Changing a helical minibinder against a bacterial ferritin-like protein

The target, a bacterial ferritin-like diiron domain-containing protein: MIELLNTALATEYVCTLRYYRHYFMAKGMLADAVKGEFLEHAQQEQAHAHRLAERIVQLGGEPDLNPDTLTKRSHAEYKEGSDLRDMVKENLIAERIAIDSYREMIDFIGDKDTTTKRILEDILAQEEEHADEFADLLEGWIGE

The starting design, a 64-residue minibinder: MTEVEREKLRARRVAARVAQDFKNGKYRTMREAKRKSRGLIPGEFSVVFMIELMKQLKAIVRAR

Modelled complex:
């Protein structure tokens, strides 16, 4: 349980940092429209990390916040993105990885810990919304 | 105002009309509103349209 939550915690921090990078580095004709989404998502991922860390402590575990191993513990990769469209694509990939991971954790927990399951379900719903939004953007995106 | 800025403004205004239609009950869900309005602003400015639409749809749902 604690190890799975710490992997999710690491994934949320990697995603937080990726979204902040994309927010600060967004350039081009469409940047002003898109960069707000990156900031909003960075803040949401940080809030997910907060909820997970608090739950780990409640379960008698220790949140793993060591930056030296962060990317090794994460399911999702930190990607800088070469341009605005590539940033959206990389974010969609990472969101889908997170979705699959949360679904597997929820299935593993089953009815054994309903409080943790509810936390993961709430996070999963937001990750599914993020993926749906970015998929919608890419579907209509032509050129660069 | 540049042509790019004019096209962005147009895309946002079209998104606002779709969001108002959702508020008035034309679409049952945010997903339906997005799906049935796809293509109203073609090309690269569809990104501006979709972001504004999603922002306004969320605001309507949160206000309920």
């Amino acid at each position: 349980m604690i190890e799975l939550l710490n992997t999710a915690l690491a994934t949320e921090y990697v995603c937080t940092l990726r979204y902040y990078r994309h927010y600060f580095m967004a350039k081009g004709m469409l940047a002003d429209a898109v960069k707000g989404e990156f900031l909003e998502h960075a803040q949401q991922e940080q809030a997910h990390a907060h909820r997970l860390a608090e739950r780990i402590v409640q379960l008698g575990g220790e949140p793993d916040l060591n930056p030296d191993t962060l990317t090794k513990r994460s399911h999702a990769e930190y990607k800088e993105g070469s341009d605005l469209r590539d940033m959206v694509k990389e974010n969609l990939i990472a969101e889908r990885i997170a979705i699959d991971s949360y679904r597997e954790m929820i299935d593993f927990i089953g009815d054994k810990d309903t409080t943790t399951k509810r936390i993961l379900e709430d996070i999963l719903a937001q990750e599914e919304e993020h993926a749906d939004e970015f998929a919608d953007l890419l579907e209509g995106w032509i050129g660069e | 105002m540049t042509e790019v800025e004019r096209e962005k403004l147009r895309a946002r205004r079209v998104a606002a009309r779709v969001a108002q239609d959702f508020k008035n009950g034309k679409y049952r869900t945010m997903r339906e509103a997005k799906r049935k309005s796809r293509g109203l602003i073609p090309g690269e400015f569809s990104v501006v349209f979709m972001i504004e639409l999603m922002k306004q749809l969320k605001a309507i749902v949160r206000a309920r």

The site on the target combines an acidic helical stretch, from Glu129 to Glu139, with hydrophobic residues such as Ala33, Val34 and Leu137 and the loop residues Met29, Leu30 and Trp141. The binder's first helix reaches Met29 and Asp32, its second faces Asp136 and Glu139, and its third runs across the site. All structures here are models, and every statement about binding is a prediction drawn from them rather than a measurement. Changes are always in the binder, and each trial is made from, and compared with, the best design so far.

1. Lys34Ala and Arg38Met together make predicted binding much weaker. In the starting design, both of these second-helix residues form salt bridges with the target's Asp136, and Arg38 also pairs with and packs against Glu139. The variant cannot be placed on the target with confidence. Losing positive charge opposite an acidic surface is a likely cause, though this trial cannot divide the effect between the changes.

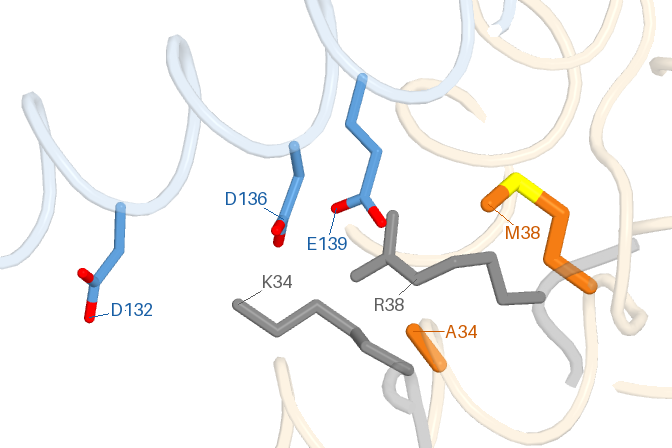
Lys34Ala and Arg38Met beside the target's Asp132, Asp136 and Glu139, with old side chains in gray, new ones in orange and target residues in blue. Throughout, dashed lines are the polar contacts of just the one model drawn; a bond that most other predictions lack is treated as absent in the text.

2. With Val47Asp, predicted affinity falls sharply. Val47, in the third helix, rests against the target's Leu30 and Trp141, whereas the aspartate variant has no reliable bound model. Burying a carboxylate among hydrophobic side chains costs it the water that stabilizes it, which probably explains the result.

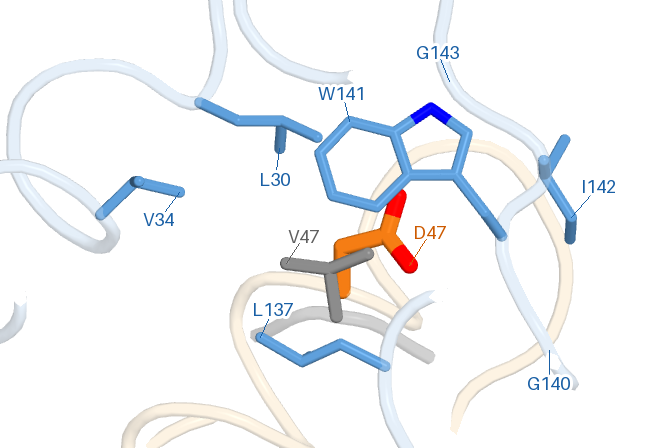
Val47Asp among the target's Leu30, Val34, Leu137 and Trp141.

3. Ile51Phe decreases predicted affinity. One turn further along the third helix, Ile51 fits between the target's Ala33, Val34, Glu37 and Leu137. Phenylalanine is also hydrophobic, yet its placement is uncertain in the model. A larger, rigid ring may not fit the space that isoleucine fills.

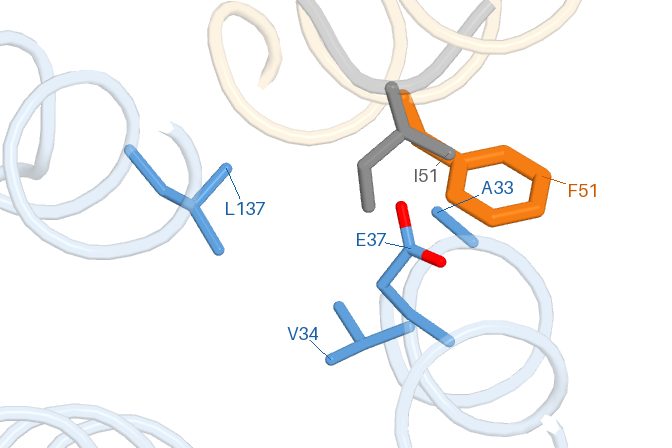
Ile51Phe with the target's Ala33, Val34, Glu37 and Leu137.

4. Lys8His leaves predicted binding about the same. In the first helix, Lys8 forms a hydrogen bond to the backbone of the target's Met29 and a salt bridge with Asp32. Histidine keeps only the hydrogen bond, while the binder's Val48 picks up packing on Ala33 and its Arg62 pairs with Glu129. The lost bridge may be dispensable, or these gains may offset it. The starting design remains the best design so far.

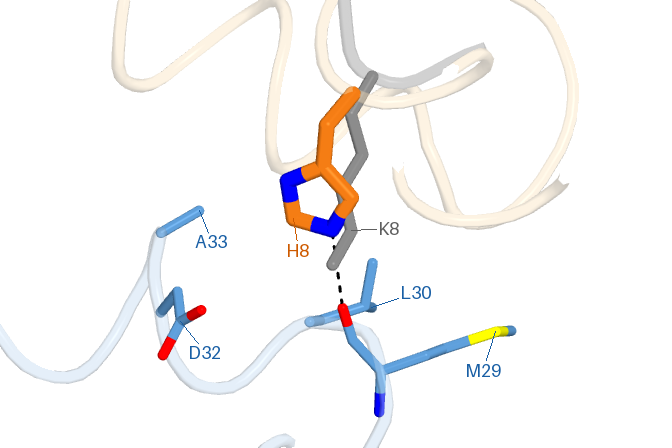
Lys8His near the target's Met29, Leu30, Asp32 and Ala33.

5. Predicted binding is weaker with Arg38Leu. Leucine could in principle pack against the target's Glu139, but it cannot replace arginine's salt bridges with that residue and Asp136, and no dependable complex emerges. Since Lys34 is untouched here, Arg38 appears to matter in its own right, probably through its charge.

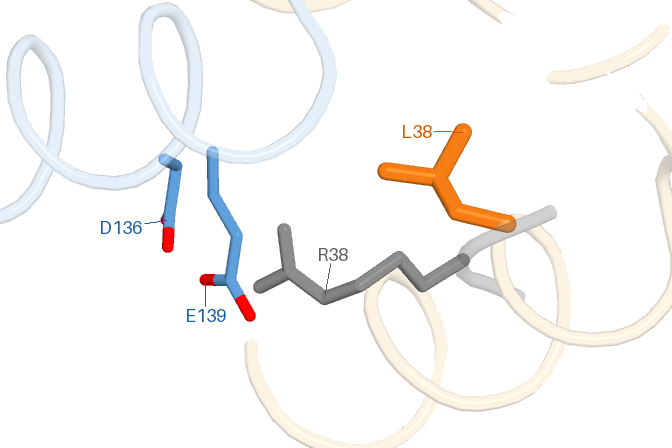
Arg38Leu, with the variant laid onto the earlier design's pose, beside the target's Asp136 and Glu139.

6. Met54Arg produces a large rise in predicted affinity. Met54, in the third helix, packs against the target's Glu133 and Leu137. Arginine still lies along Glu133 and adds salt bridges with Glu37, Glu129 and Glu133. A long, positive side chain seems to suit this acidic neighborhood, even though the binder's Met50 loses touch with Leu137 and its Lys58 no longer pairs with Glu133. This becomes the best design so far.

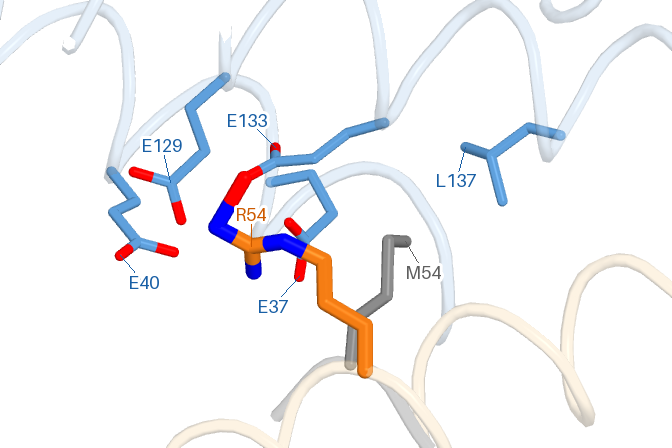
Met54Arg among the target's Glu37, Glu40, Glu129, Glu133 and Leu137.

7. When Arg38Glu is combined with Val47Lys, predicted affinity drops steeply. Glutamate brings a negative charge to where arginine pairs with the target's Asp136 and Glu139, and lysine brings a charge to where valine meets Leu30 and Trp141. The model finds no convincing way to seat the variant. Either repulsion or charge burial could be responsible, and the two are not separated.

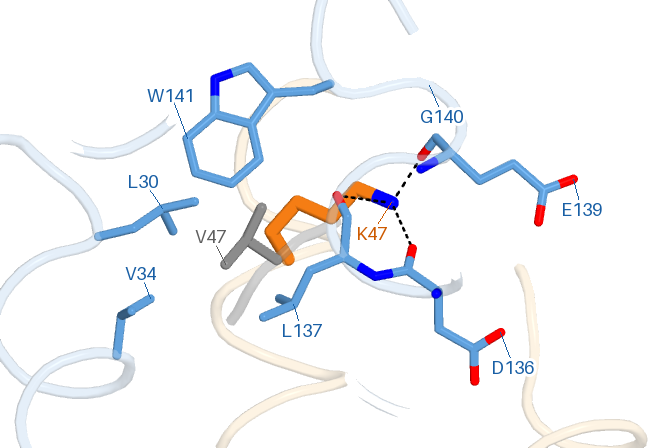
Val47Lys with the target's Leu30, Val34, Leu137 and Trp141.

8. Val14Ala with Glu44Asp makes predicted binding stronger. Position 14, in the first helix, has no lasting contact with the target in either form. In the third helix, Glu44 packs on the target's Met29, but the shorter Asp44 lies against Trp141 and Ile142 and forms hydrogen bonds to the backbone of Ile142 and Gly143. The binder's Arg38 meanwhile loses a hydrogen bond to the Asp136 backbone. The new hold on the target's terminal loop is a plausible explanation, although neither change is tested alone. Both are carried forward.

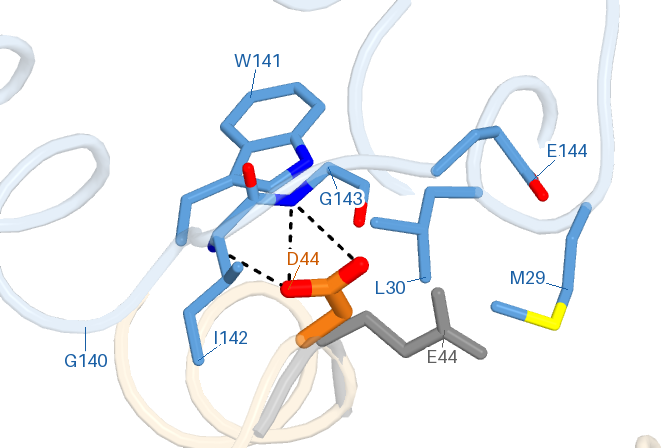
Glu44Asp near the target's Met29, Trp141, Ile142 and Gly143.

9. Predicted affinity decreases greatly with Asp44Leu and Ser46Ala. Leucine only grazes the target's loops around Met29 and Trp141, without aspartate's hydrogen bonds. Nearby, Ser46 brushes Gly140 and Trp141, while alanine makes no consistent contact. Both changes remove polar groups beside the terminal loop, so both may contribute.

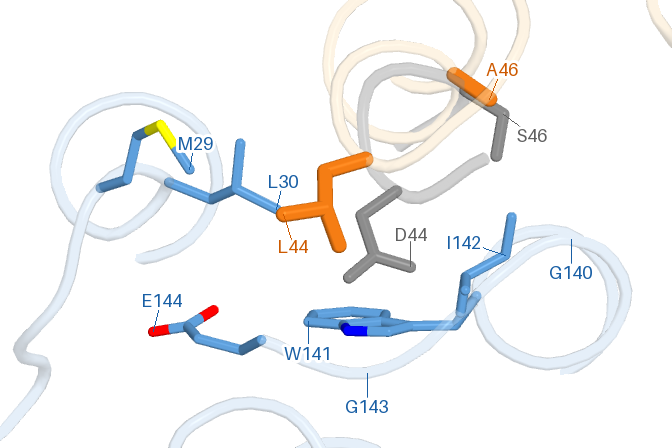
Asp44Leu and Ser46Ala beside the target's Met29, Leu30 and the stretch from Gly140 to Glu144.

10. Val4Trp and Arg54Lys together leave predicted affinity essentially unchanged. Tryptophan, early in the first helix, packs on the target's Met29 as valine does. Lys54 keeps the salt bridges with Glu37 and Glu133 but lacks those that Arg54 makes with Glu40 and Glu129. Elsewhere, the binder's Lys58 regains Glu133 and its Arg38 regains the Asp136 backbone. Preserving the positive charge at 54 may be enough, though the changes could also offset each other. Neither is kept.

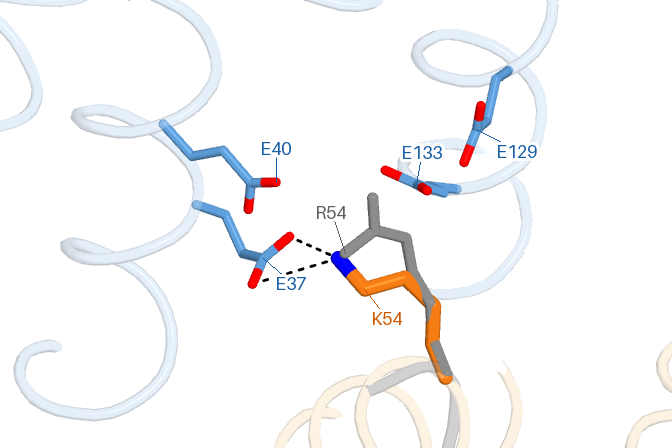
Arg54Lys with the target's Glu37, Glu40, Glu129 and Glu133.

11. Pairing Val47Ala with Arg54Lys lowers predicted affinity. Alanine still touches the target's Trp141 but no longer reaches Leu30, and Lys54 keeps arginine's partners except Glu129. The binder's Ile51 also loses Ala33 and its Lys34 loses Asp132, while Lys8 gains Leu30 and Lys58 gains Glu133. Because Arg54Lys is tolerated in trial 10, underfilling at position 47 is the likelier cause, but no variant isolates it.

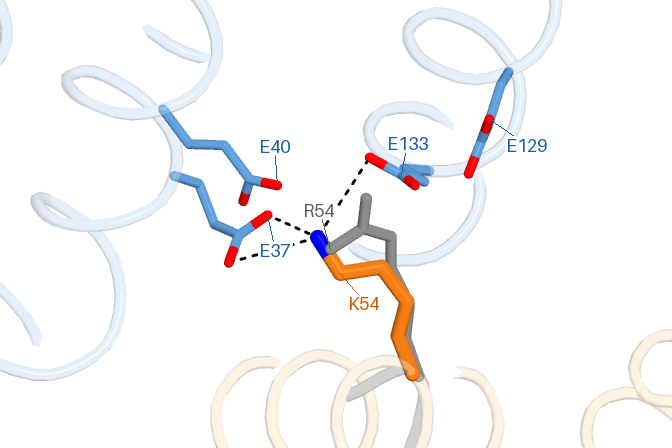
Arg54Lys opposite the target's Glu37, Glu40, Glu129 and Glu133.

12. With Arg31His, Lys34Arg and Gly39Ala, all in the second helix, predicted affinity increases. Positions 31 and 39 make no persistent target contact before or after, and Arg34 pairs with the target's Asp132 and Asp136 just as Lys34 does. The differences lie nearby: the binder's Arg35 gains a salt bridge with Glu139, Arg38 recovers its hydrogen bond to the Asp136 backbone, and Arg54 gains Asp132 while losing its bridges with Glu37 and Glu133. Alanine may steady the helix, and arginine may pair more effectively than lysine, but no single change can be credited. All three enter the best design so far.

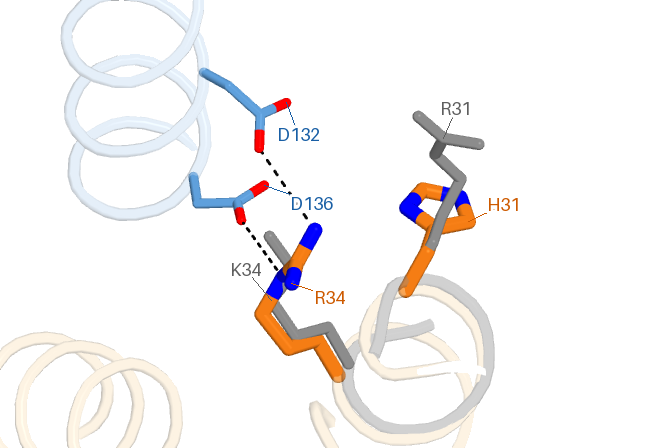
Lys34Arg and Arg31His with the target's Asp132 and Asp136.

13. Asp44Pro weakens predicted binding. Proline packs on the target's Met29, giving up aspartate's packing on Trp141 and Ile142 and its hydrogen bonds to the Ile142 and Gly143 backbone. Made alone, this change supports the idea that a short polar side chain here secures the terminal loop.

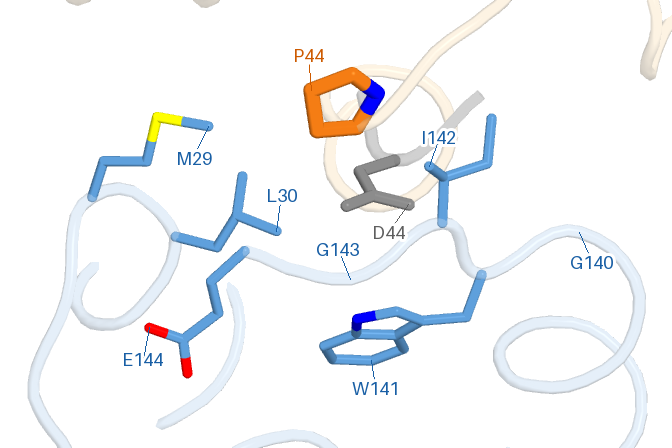
Asp44Pro between the target's Met29 and Leu30 and the stretch from Gly140 to Glu144.

14. Predicted affinity falls a long way with Val4Ala. Alanine still contacts the target's Met29, but the binder's Asp44 loses its packing on Trp141 and Ile142 and its hydrogen bond to Ile142. Since tryptophan is tolerated at position 4 in trial 10, some bulk may help position the binder. The contacts at position 4 itself do not explain so large an effect.

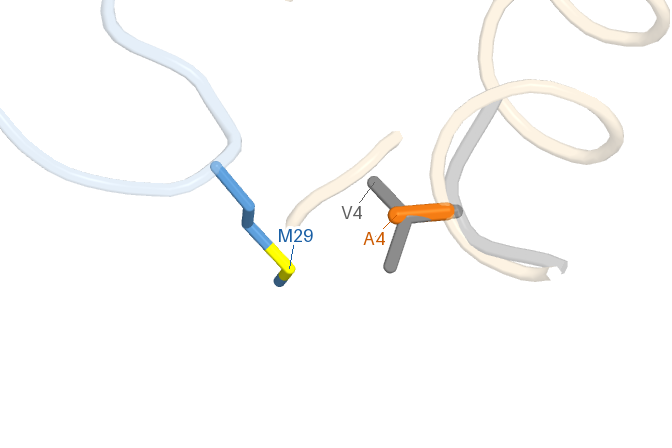
Val4Ala next to the target's Met29.

15. Asp44Trp together with Val47Phe gives far weaker predicted binding. Large aromatic rings replace the aspartate that holds the target's Ile142 and Gly143 and the valine that sits against Leu30 and Trp141. No trustworthy bound arrangement results. Crowding and lost hydrogen bonds are both plausible causes.

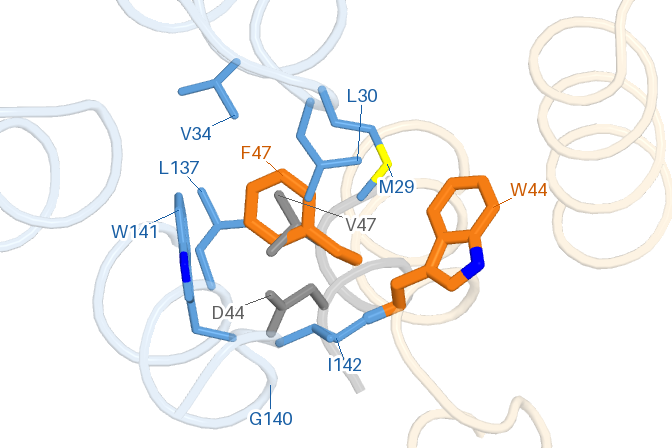
Asp44Trp and Val47Phe among the target's Met29, Leu30, Val34, Leu137, Trp141 and Ile142.

16. Arg12Ser and Asp44Leu bring a large decrease in predicted affinity. Position 12, in the first helix, stays clear of steady target contact in both forms. Leu44 now packs on the target's Leu30 and Trp141, but the hydrogen bonds to the terminal loop are gone. Together with trials 9 and 13, this suggests that hydrophobic packing cannot replace them, although Arg12Ser may also contribute.

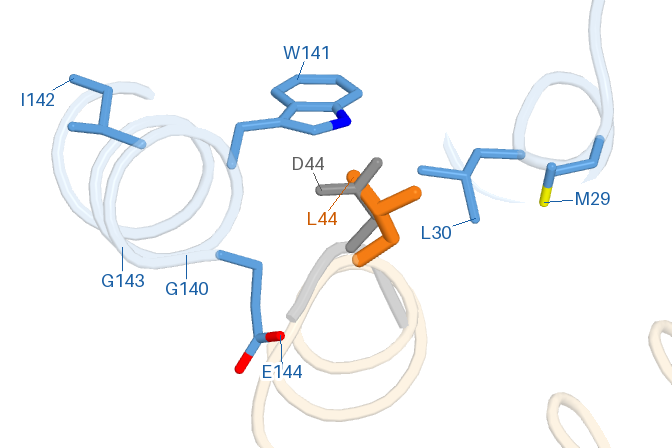
Asp44Leu with the target's Leu30, Trp141, Ile142 and Gly143.

17. After Phe45Tyr, predicted binding is much weaker. Phe45, in the third helix, packs on the target's Met29 and Leu30, while tyrosine retains only Met29. The binder's Asp44 shifts toward Met29, losing Trp141 and its hydrogen bond to Ile142, and Arg38 loses its salt bridge with Asp136. The added hydroxyl may fit poorly in this hydrophobic spot and displace the surrounding interface.

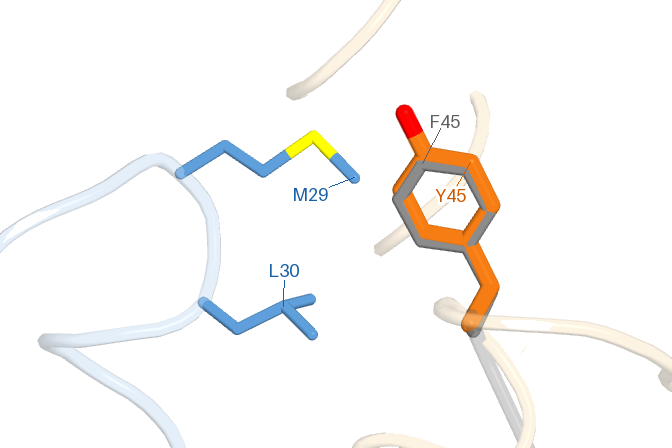
Phe45Tyr against the target's Met29 and Leu30.

18. Met50Tyr greatly reduces predicted affinity. At this third-helix position, both side chains pack against the target's Asp136, and the only contact lost is the hydrogen bond from the binder's Arg38 to that residue's backbone. Trial 8 loses the same bond while predicted affinity rises, so the contacts leave the drop unexplained. A rigid ring may fit less well than flexible methionine.

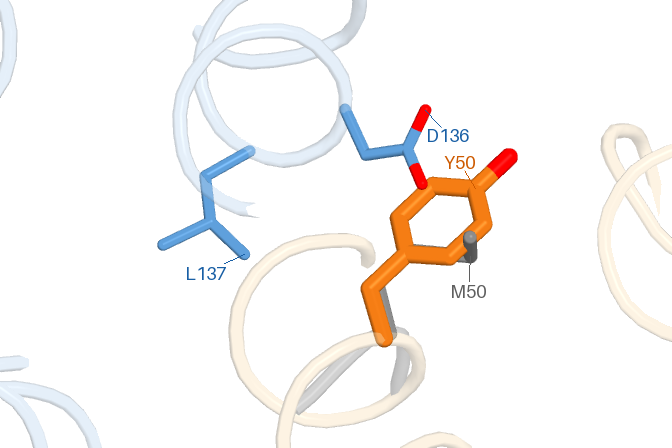
Met50Tyr beside the target's Asp136 and Leu137.

The best design overall comes from trial 12: MTEVEREKLRARRAAARVAQDFKNGKYRTMHEARRKSRALIPGDFSVVFMIELRKQLKAIVRAR

It carries Val14Ala, Arg31His, Lys34Arg, Gly39Ala, Glu44Asp and Met54Arg. Its interface is modeled with confidence, and its predicted binding is far stronger than that of the starting design.

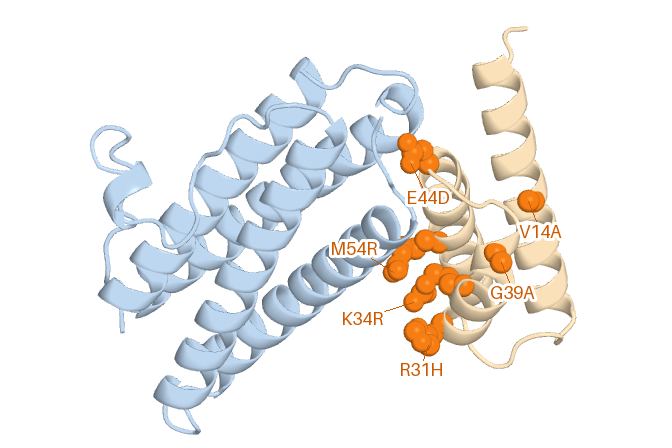
The whole final complex, with the target in pale blue, the binder in pale orange and side chains that differ from the start as orange spheres.

For this target, the predictions favor positive side chains facing the acidic helix. Arginines at binder positions 34, 35 and 38 pair with the target's Asp132, Asp136 and Glu139, while Arg54 and Lys58 extend the pairing toward Glu129. Arginine in place of methionine at 54 gives the clearest predicted gain, and lysine may also serve there. Neutral or acidic replacements at 38 are disfavored.

The predictions also favor closely fitted hydrophobic side chains: valine at binder position 47 against the target's Leu30 and Trp141, isoleucine at 51 against Ala33, Val34 and Leu137, phenylalanine at 45 against Met29 and Leu30, and methionine at 50 against Asp136. Position 4 appears to need more bulk than alanine, whereas position 8 accepts histidine or lysine. At 44, the preferred residue is aspartate, which forms hydrogen bonds to the backbone of the target's terminal loop. The models argue against charge at 47, hydrophobic replacements at 44, a hydroxyl on the ring at 45, and aromatic rings at 50, 51 and probably 47.